Reading a minibinder interface on a Pedobacter frigoris RNA-binding protein

The surface this binder covers runs along a helix, through a loop and onto a strand, mixing hydrophobic side chains with acidic ones and exposed backbone. It belongs to the target, an RNA-binding protein from Pedobacter frigoris. The binder is a helical miniprotein of 94 residues. All structures and binding outcomes here are computed, not measured.

Target sequence: MVKLHVVGFPSHFGEIELLELFSLYVIVDDLYFVTDRNTGLKLGYAFVGLKDEIAADRAIANINGSMIGRNKLKVSLAITRSSK

Starting binder: MSEEELIKKFLEEFRKELREVIKEGIKKGVSEEEVRRVAKIFYRNPKNLVKLYLRKYGDKVDEKERVEKLKEFAEYLMARFIKRLRKFVRRKAR

Co-folded model of the target and the binder:
């Protein structure tokens, strides 16, 4: 599984709206929003899990830099922190 | 109604709606291969999302409340994706 980091979507986006962005291009295997540890509020970032690097490249090529109204999407490979 | 029955009903209705959009696209001259390719993703992604939703809420909410929430979620998801696929078909039609 390859993870993408996604920012720049409108603040009211839920899982369905985020999934819709990818659905012309790739199958999405995992999806979650980053939340503030203390408040539980969404931070405007999400991670999207894809099958492989081919799917990731297709998604980035088609989605990165695209506009939703005044919001410009940024989609890139996620840099995974070493973690437990 | 159980969560399994609700999911089965959701997927049956969703597949039926997707077939209608595919037929509409082909009638309008859109490539059958292209419409079917996108529709396959449009079926798979909502199916995957419903499974993730159930895993997240599976044992933390009363069963009746879970079924109600699942129904609302699935109905919105289907409506949104069908509308988006029709938009895709309209753009590709010439």
């Amino acid at each position: 599984m390859v993870k993408l980091h996604v920012v720049g979507f409108p603040s009211h986006f839920g899982e369905i709206e985020l999934l819709e962005l990818f659905s012309l291009y790739v199958i999405v295997d995992d999806l979650y929003f980053v939340t503030d540890r203390n408040t539980g509020l969404k931070l405007g970032y999400a991670f999207v899990g894809l099958k492989d690097e081919i799917a990731a490249d297709r998604a980035i090529a088609n989605i990165n830099g695209s506009m939703i109204g005044r919001n410009k999407l940024k989609v890139s490979l996620a840099i995974t922190r070493s973690s437990k | 109604m159980s969560e399994e029955e609700l999911i089965k009903k959701f997927l049956e209705e969703f597949r039926k709606e997707l077939r209608e959009v595919i037929k509409e696209g082909i009638k309008k001259g859109v490539s059958e291969e292209e419409v079917r390719r996108v529709a396959k993703i449009f079926y798979r992604n909502p199916k995957n999302l419903v499974k993730l939703y159930l895993r997240k809420y599976g044992d933390k909410v009363d069963e009746k409340e879970r079924v109600e929430k699942l129904k609302e979620f699935a109905e919105y998801l289907m409506a949104r994706f069908i509308k988006r696929l029709r938009k895709f078909v309209r753009r590709k039609a010439r």

At the start, the binder's second helix lies across the target's S23 to V28 and reaches back to E15, I16 and L19. Its third helix follows the target's I16, E17, E20 and L24. Each mutant is made from the running best, and its mutations carry forward only if it ranks better.

What happens with N to R at position 48, in the binder's second helix?

Prediction: The mutant ranks far worse. Binder N48 hydrogen-bonds to the backbone of target V28, whereas with arginine the binder cannot be placed reliably. A short amide probably meets this backbone at a distance that the long arginine cannot match.

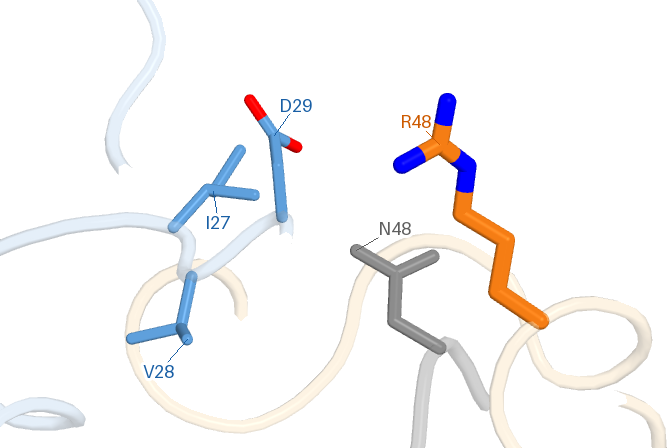
N to R at position 48, overlaid on the earlier pose, with the old side chain gray, the new one orange and target I27, V28 and D29 blue. Dashes in these pictures mark polar contacts in a single prediction; a bond that most other predictions lack is treated as absent in the text.

How does F to Y at position 81, in the third helix, affect the design?

Prediction: Computed binding goes down sharply. Binder F81 rests against target I16, L19, E20 and S23, and the mutant has no dependable bound arrangement. Tyrosine adds only a hydroxyl, which suggests this spot lacks the room or a hydrogen-bond partner for it.

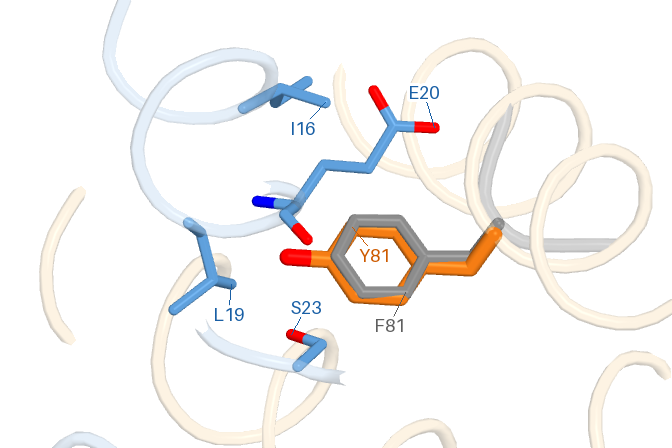
F to Y at position 81, overlaid on the earlier pose beside target I16, L19, E20 and S23.

What about K to E at position 56, in a binder loop, with L to Y at position 77, in the third helix?

Prediction: Predicted binding is much weaker, and the binder's placement becomes uncertain. Beforehand, binder K56 grazes target E15 and binder L77 sits against target I16. Repulsion between acids or crowding by the ring could each be responsible.

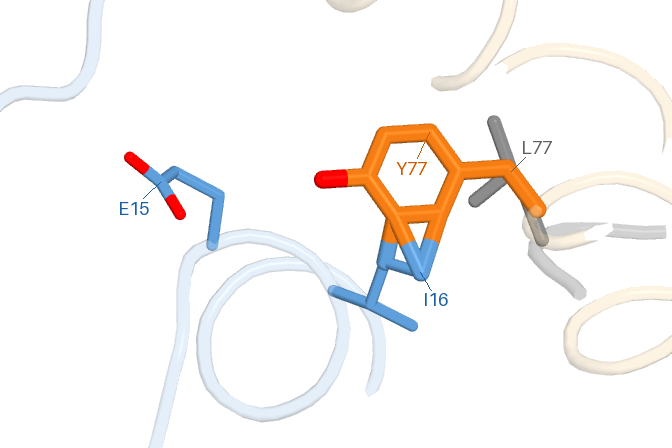
L to Y at position 77, with target E15 and I16.

What does F to W at position 88, late in the third helix, do?

Prediction: It ranks better and becomes the running best. Both rings contact target L24, while binder R84 loses its contact with that leucine. The broader tryptophan may cover the hydrophobic side chain more fully.

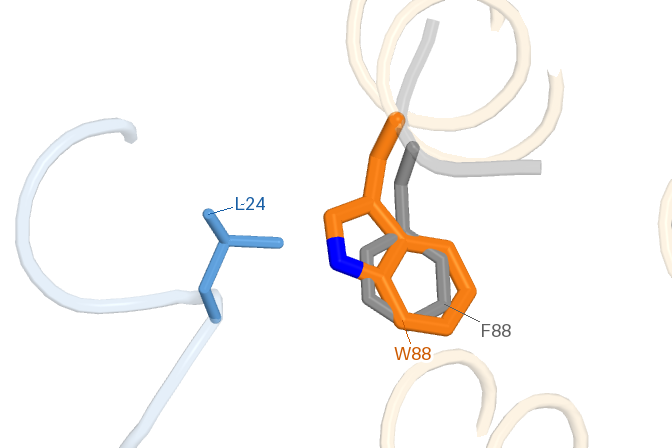
F to W at position 88, beside target L24.

What follows from A to G at position 39 and L to M at position 52, both in the second helix?

Prediction: Computed binding goes up, and both mutations join the running best. Binder position 39 makes no lasting target contact in either form, and M52 lies against target D30 as the leucine does. Flexible methionine might fit the strand more easily, but the contacts do not single out either mutation.

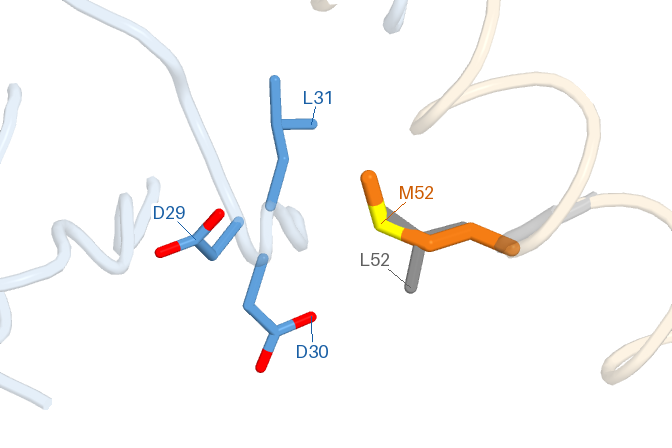
L to M at position 52, with target D29, D30 and L31.

How does the binder fare with F to L at position 81?

Prediction: The mutation is predicted to weaken binding. In the running best, F81 touches target L19, E20 and S23, but leucine reaches only E20. Binder R80 also stops nestling against target E20, although binder M52 gains target D29. Leucine seems too small to fill the ring's place.

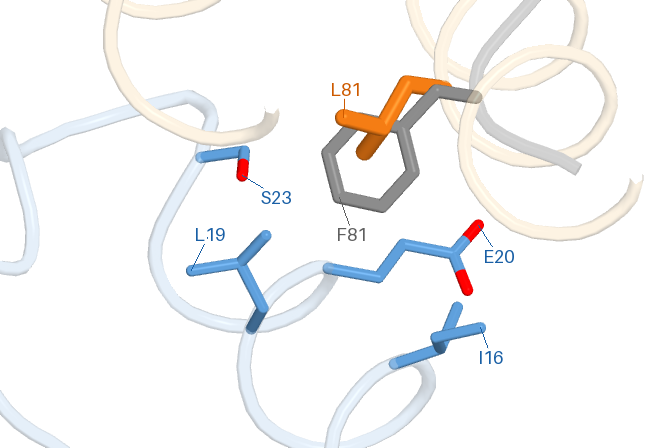
F to L at position 81, with target I16, L19, E20 and S23.

What if the second helix takes R to V at position 37 and R to A at position 44?

Prediction: This mutant ranks far worse. Binder R37 brushes target L24 and Y25, and valine loses that touch. Alanine at 44 still meets target I27, though presumably with less surface than arginine's long stem offers. These modest contact changes do not fully explain so large a drop.

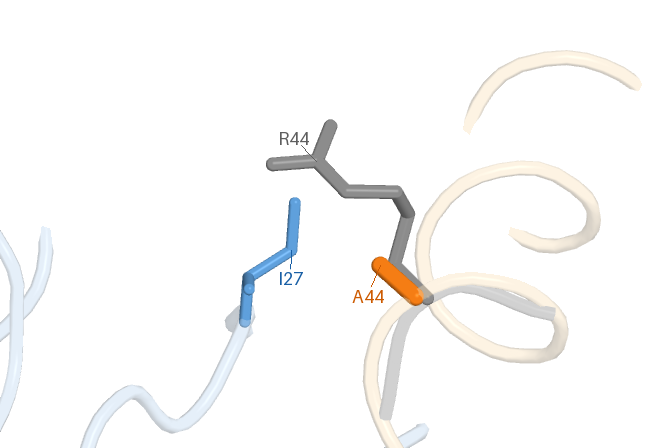
R to A at position 44, beside target I27.

What comes of changing the binder's phenylalanines together, with F to W at position 42, F to I at position 73 and F to M at position 81?

Prediction: Computed binding falls steeply, and no trustworthy pose emerges. In the running best, binder F42 covers target S23 and L24, binder F73 meets target I16, and binder F81 lies along the target helix. Reshaping them all probably spoils the hydrophobic fit, though no single mutation can be blamed.

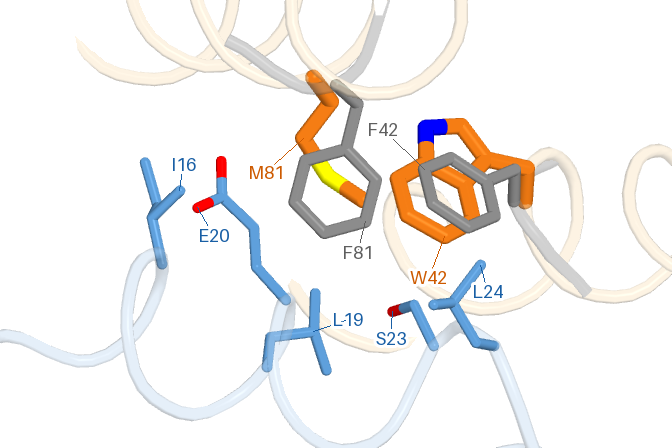
F to M at position 81 and F to W at position 42, with target I16, L19, E20, S23 and L24.

What is the effect of the charge-preserving swaps K to R at position 40 and R to K at position 84?

Prediction: The rank is about the same, so the running best stands. Binder position 40, in the second helix, has no persistent target contact either way. In the third helix, R84 leans on target E20 and lysine only skims it, apparently at little cost.

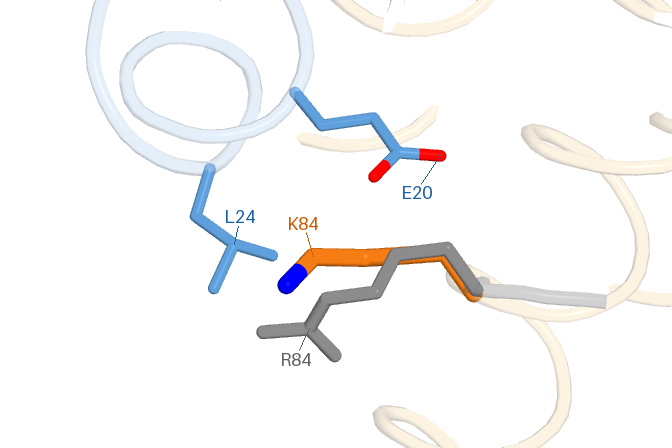
R to K at position 84, with target E20 and L24.

Where does V to S at position 38, in the second helix, leave the design?

Prediction: Predicted binding is far weaker. Binder V38 touches target L24, while the serine mutant has no reliable position on the target. A small polar group probably leaves a gap in the hydrophobic cover that binder V38, F42 and W88 give this leucine.

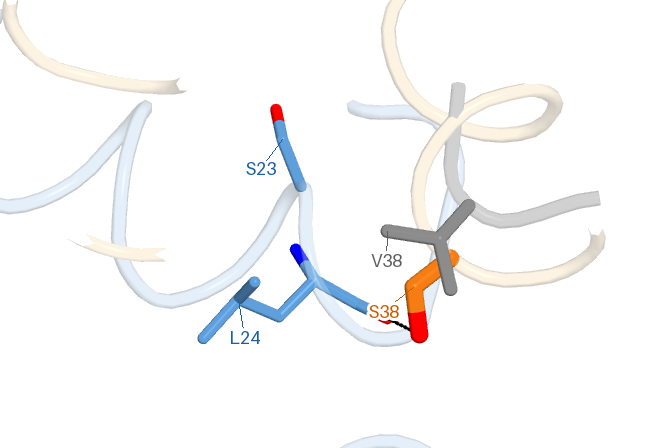
V to S at position 38, with target S23 and L24.

What do K to E at position 8 and F to M at position 10 do in the first helix?

Prediction: Computed binding is essentially unchanged, and neither is kept. These binder positions have no regular contact with the target before or after. Binder R84 loses its touch on target E20, again suggesting that this contact matters little.

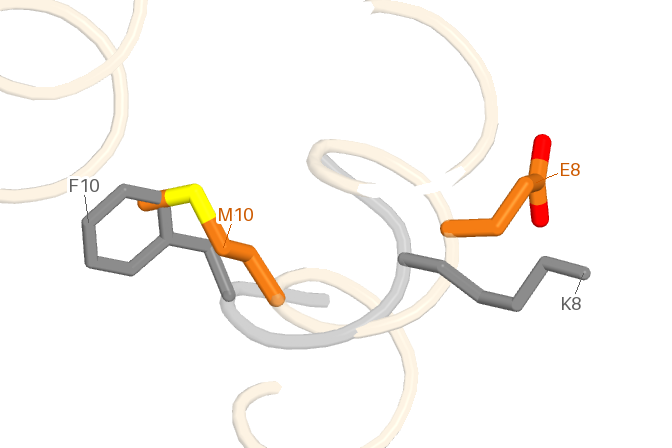
K to E at position 8 and F to M at position 10, with no target residue near enough to draw.

How does the second helix respond to I to R at position 41, F to Y at position 42 and M to R at position 52?

Prediction: The combination is predicted to impair binding. Binder R41 keeps isoleucine's contacts with target S23, Y25, V26 and I27 and hydrogen-bonds to the backbone of target L24 and Y25, but sits near the like charge of target R58. Binder Y42 retains target S23 and L24 and bonds to the backbone of target E20. Binder R52 turns the contact with target D30 into a salt bridge and bonds to the backbone of target L31.

Meanwhile, binder N48 loses its bond to target V28, and binder L49 leaves target E15 and I16. These losses and the repulsion may outweigh the new polar bonds, which must also pay for displacing water.

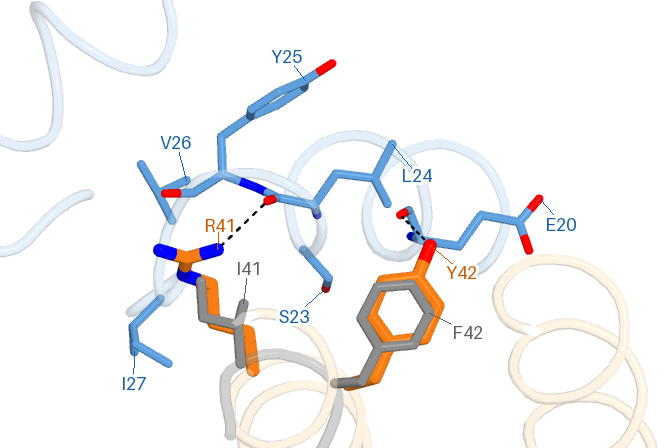
I to R at position 41 and F to Y at position 42, with target E20 and S23 through I27.

What does K to R at position 40 do alone?

Prediction: The mutant ranks about level with the running best and is set aside. Neither side chain steadily engages the target, and the charge stays the same.

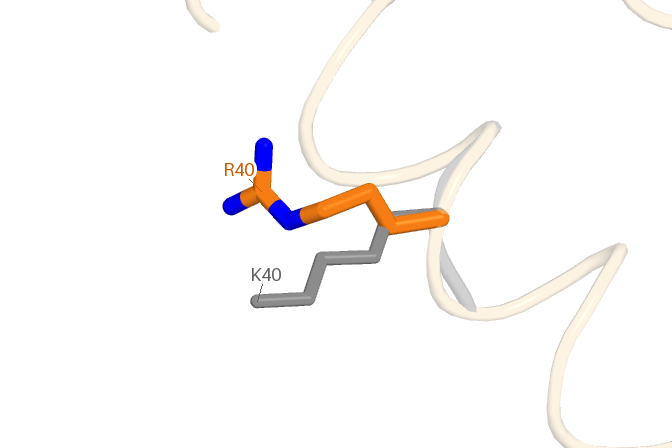
K to R at position 40, with no target residue within drawing range.

What happens in the third helix with Y to R at position 76 and L to Y at position 77?

Prediction: The pair is predicted to weaken binding greatly. Binder position 76 stays against target I16 and trades a hydrogen bond to target E17 for a salt bridge. Position 77 loses target I16 and only grazes target L19. Elsewhere, binder M52 gains target L31 and binder R84 bridges to target E20, but binder N45 fits less closely against target V28. Both mutants carrying Y77 fare badly, making it a suspect, though it is never tested alone.

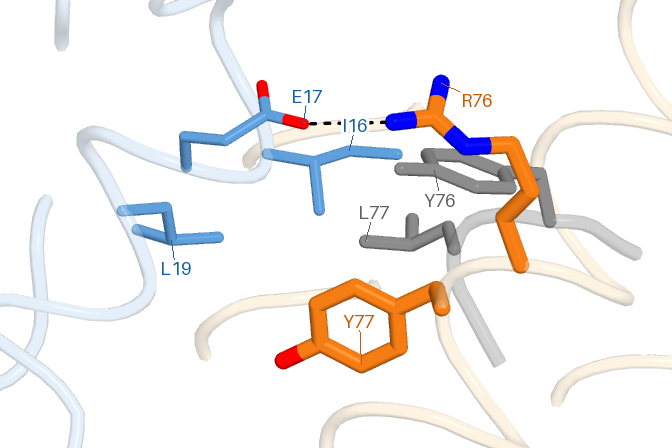
Y to R at position 76 and L to Y at position 77, with target I16, E17 and L19.

How does F to M at position 42, in the second helix, compare?

Prediction: Predicted binding holds steady, and the running best keeps F42. Methionine touches the same target residues, S23 and L24, so a flexible hydrophobic chain appears able to stand in for the ring.

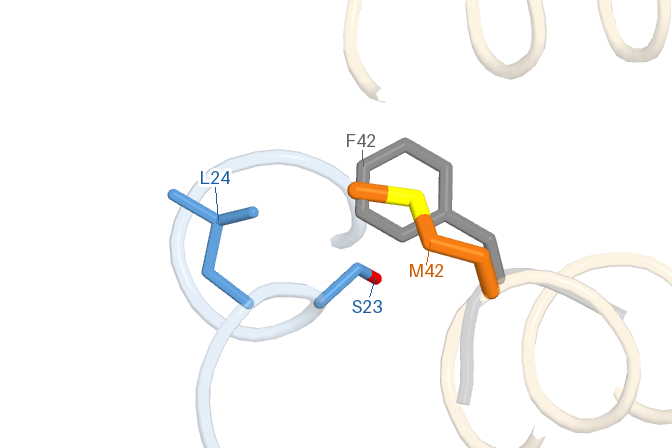
F to M at position 42, with target S23 and L24.

What results from K to E at position 23, in the binder's first helix?

Prediction: Computed binding goes down by a wide margin. Neither residue has a lasting target contact, though binder F81 loses target S23. The charge reversal might act indirectly, but the contacts leave the size of the effect unexplained.

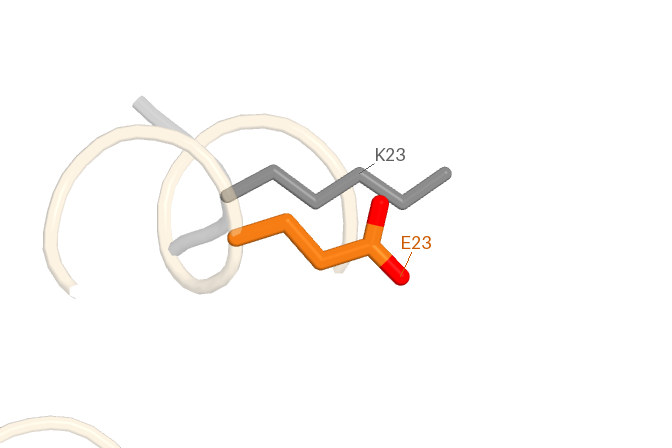
K to E at position 23 of the binder, with no target residue close enough to show.

And if K to E at position 23 comes with Y to K at position 57, in a binder loop, and Y to R at position 76?

Prediction: Predicted binding is stronger, and all three mutations enter the running best. Binder positions 23 and 57 have no steady hold on the target in either form. Binder Y76 contacts target I16 and hydrogen-bonds to target E17, whereas R76 only brushes them, so the contacts do not explain the gain. Since binder E23 alone ranks far worse, its effect is evidently offset or altered by the accompanying mutations.

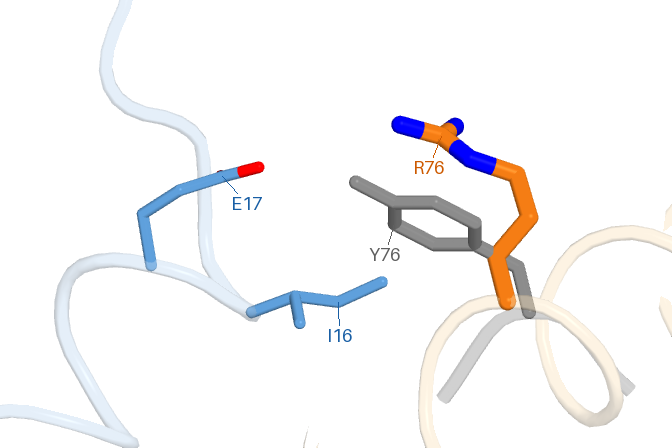
Y to R at position 76, with target I16 and E17.

What does K to E at position 9, in the first helix, bring?

Prediction: The rank hardly moves, and the mutation is not carried forward. Neither lysine nor glutamate here makes a sustained contact with the target.

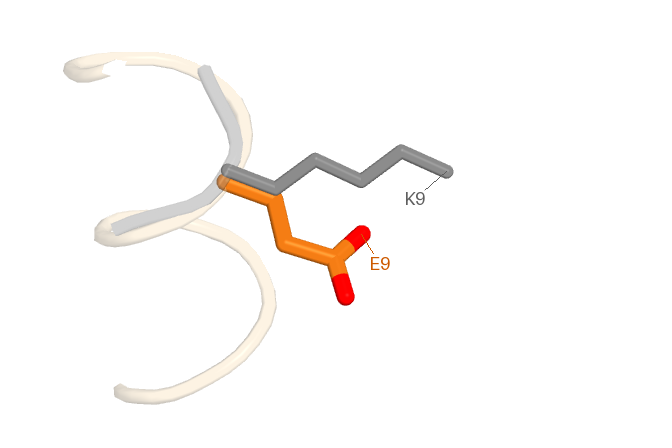
K to E at position 9, with no target residue near enough to appear.

The overall best design ranks far better than the start and has a confidently predicted interface. It carries K to E at position 23, A to G at position 39, L to M at position 52, Y to K at position 57, Y to R at position 76 and F to W at position 88. Only the tryptophan shows its benefit in isolation.

Final binder: MSEEELIKKFLEEFRKELREVIEEGIKKGVSEEEVRRVGKIFYRNPKNLVKMYLRKKGDKVDEKERVEKLKEFAERLMARFIKRLRKWVRRKAR

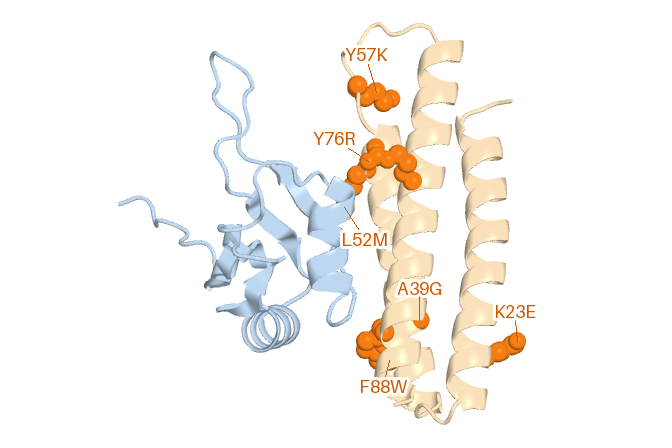
The final complex, with the target pale blue, the binder pale orange and side chains that differ from the start as orange spheres.

Against this target, the predictions favor well-fitted hydrophobic cover. Around target L24, that means binder valine at 38, phenylalanine or methionine at 42, and tryptophan at 88. Along the target helix, binder position 81 prefers phenylalanine to tyrosine or leucine, while binder L49, F73 and L77 surround target I16. Binder I41 and R44 cover the loop near target I27, and binder M52 lies on target D29 and D30.

The favored designs also keep specific polar contacts. Binder N48 bonds to the backbone of target V28, binder N45 to target S23 and the loop backbone, and binder R80 forms salt bridges with target E17 and E20, although positions 45 and 80 are never varied. The predictions argue against arginine at binder position 48, serine at 38 and, less certainly, tyrosine at 77 or shortening the arginines at 37 and 44 together. They also discourage adding salt bridges at the expense of the existing hydrophobic fit and backbone bonds.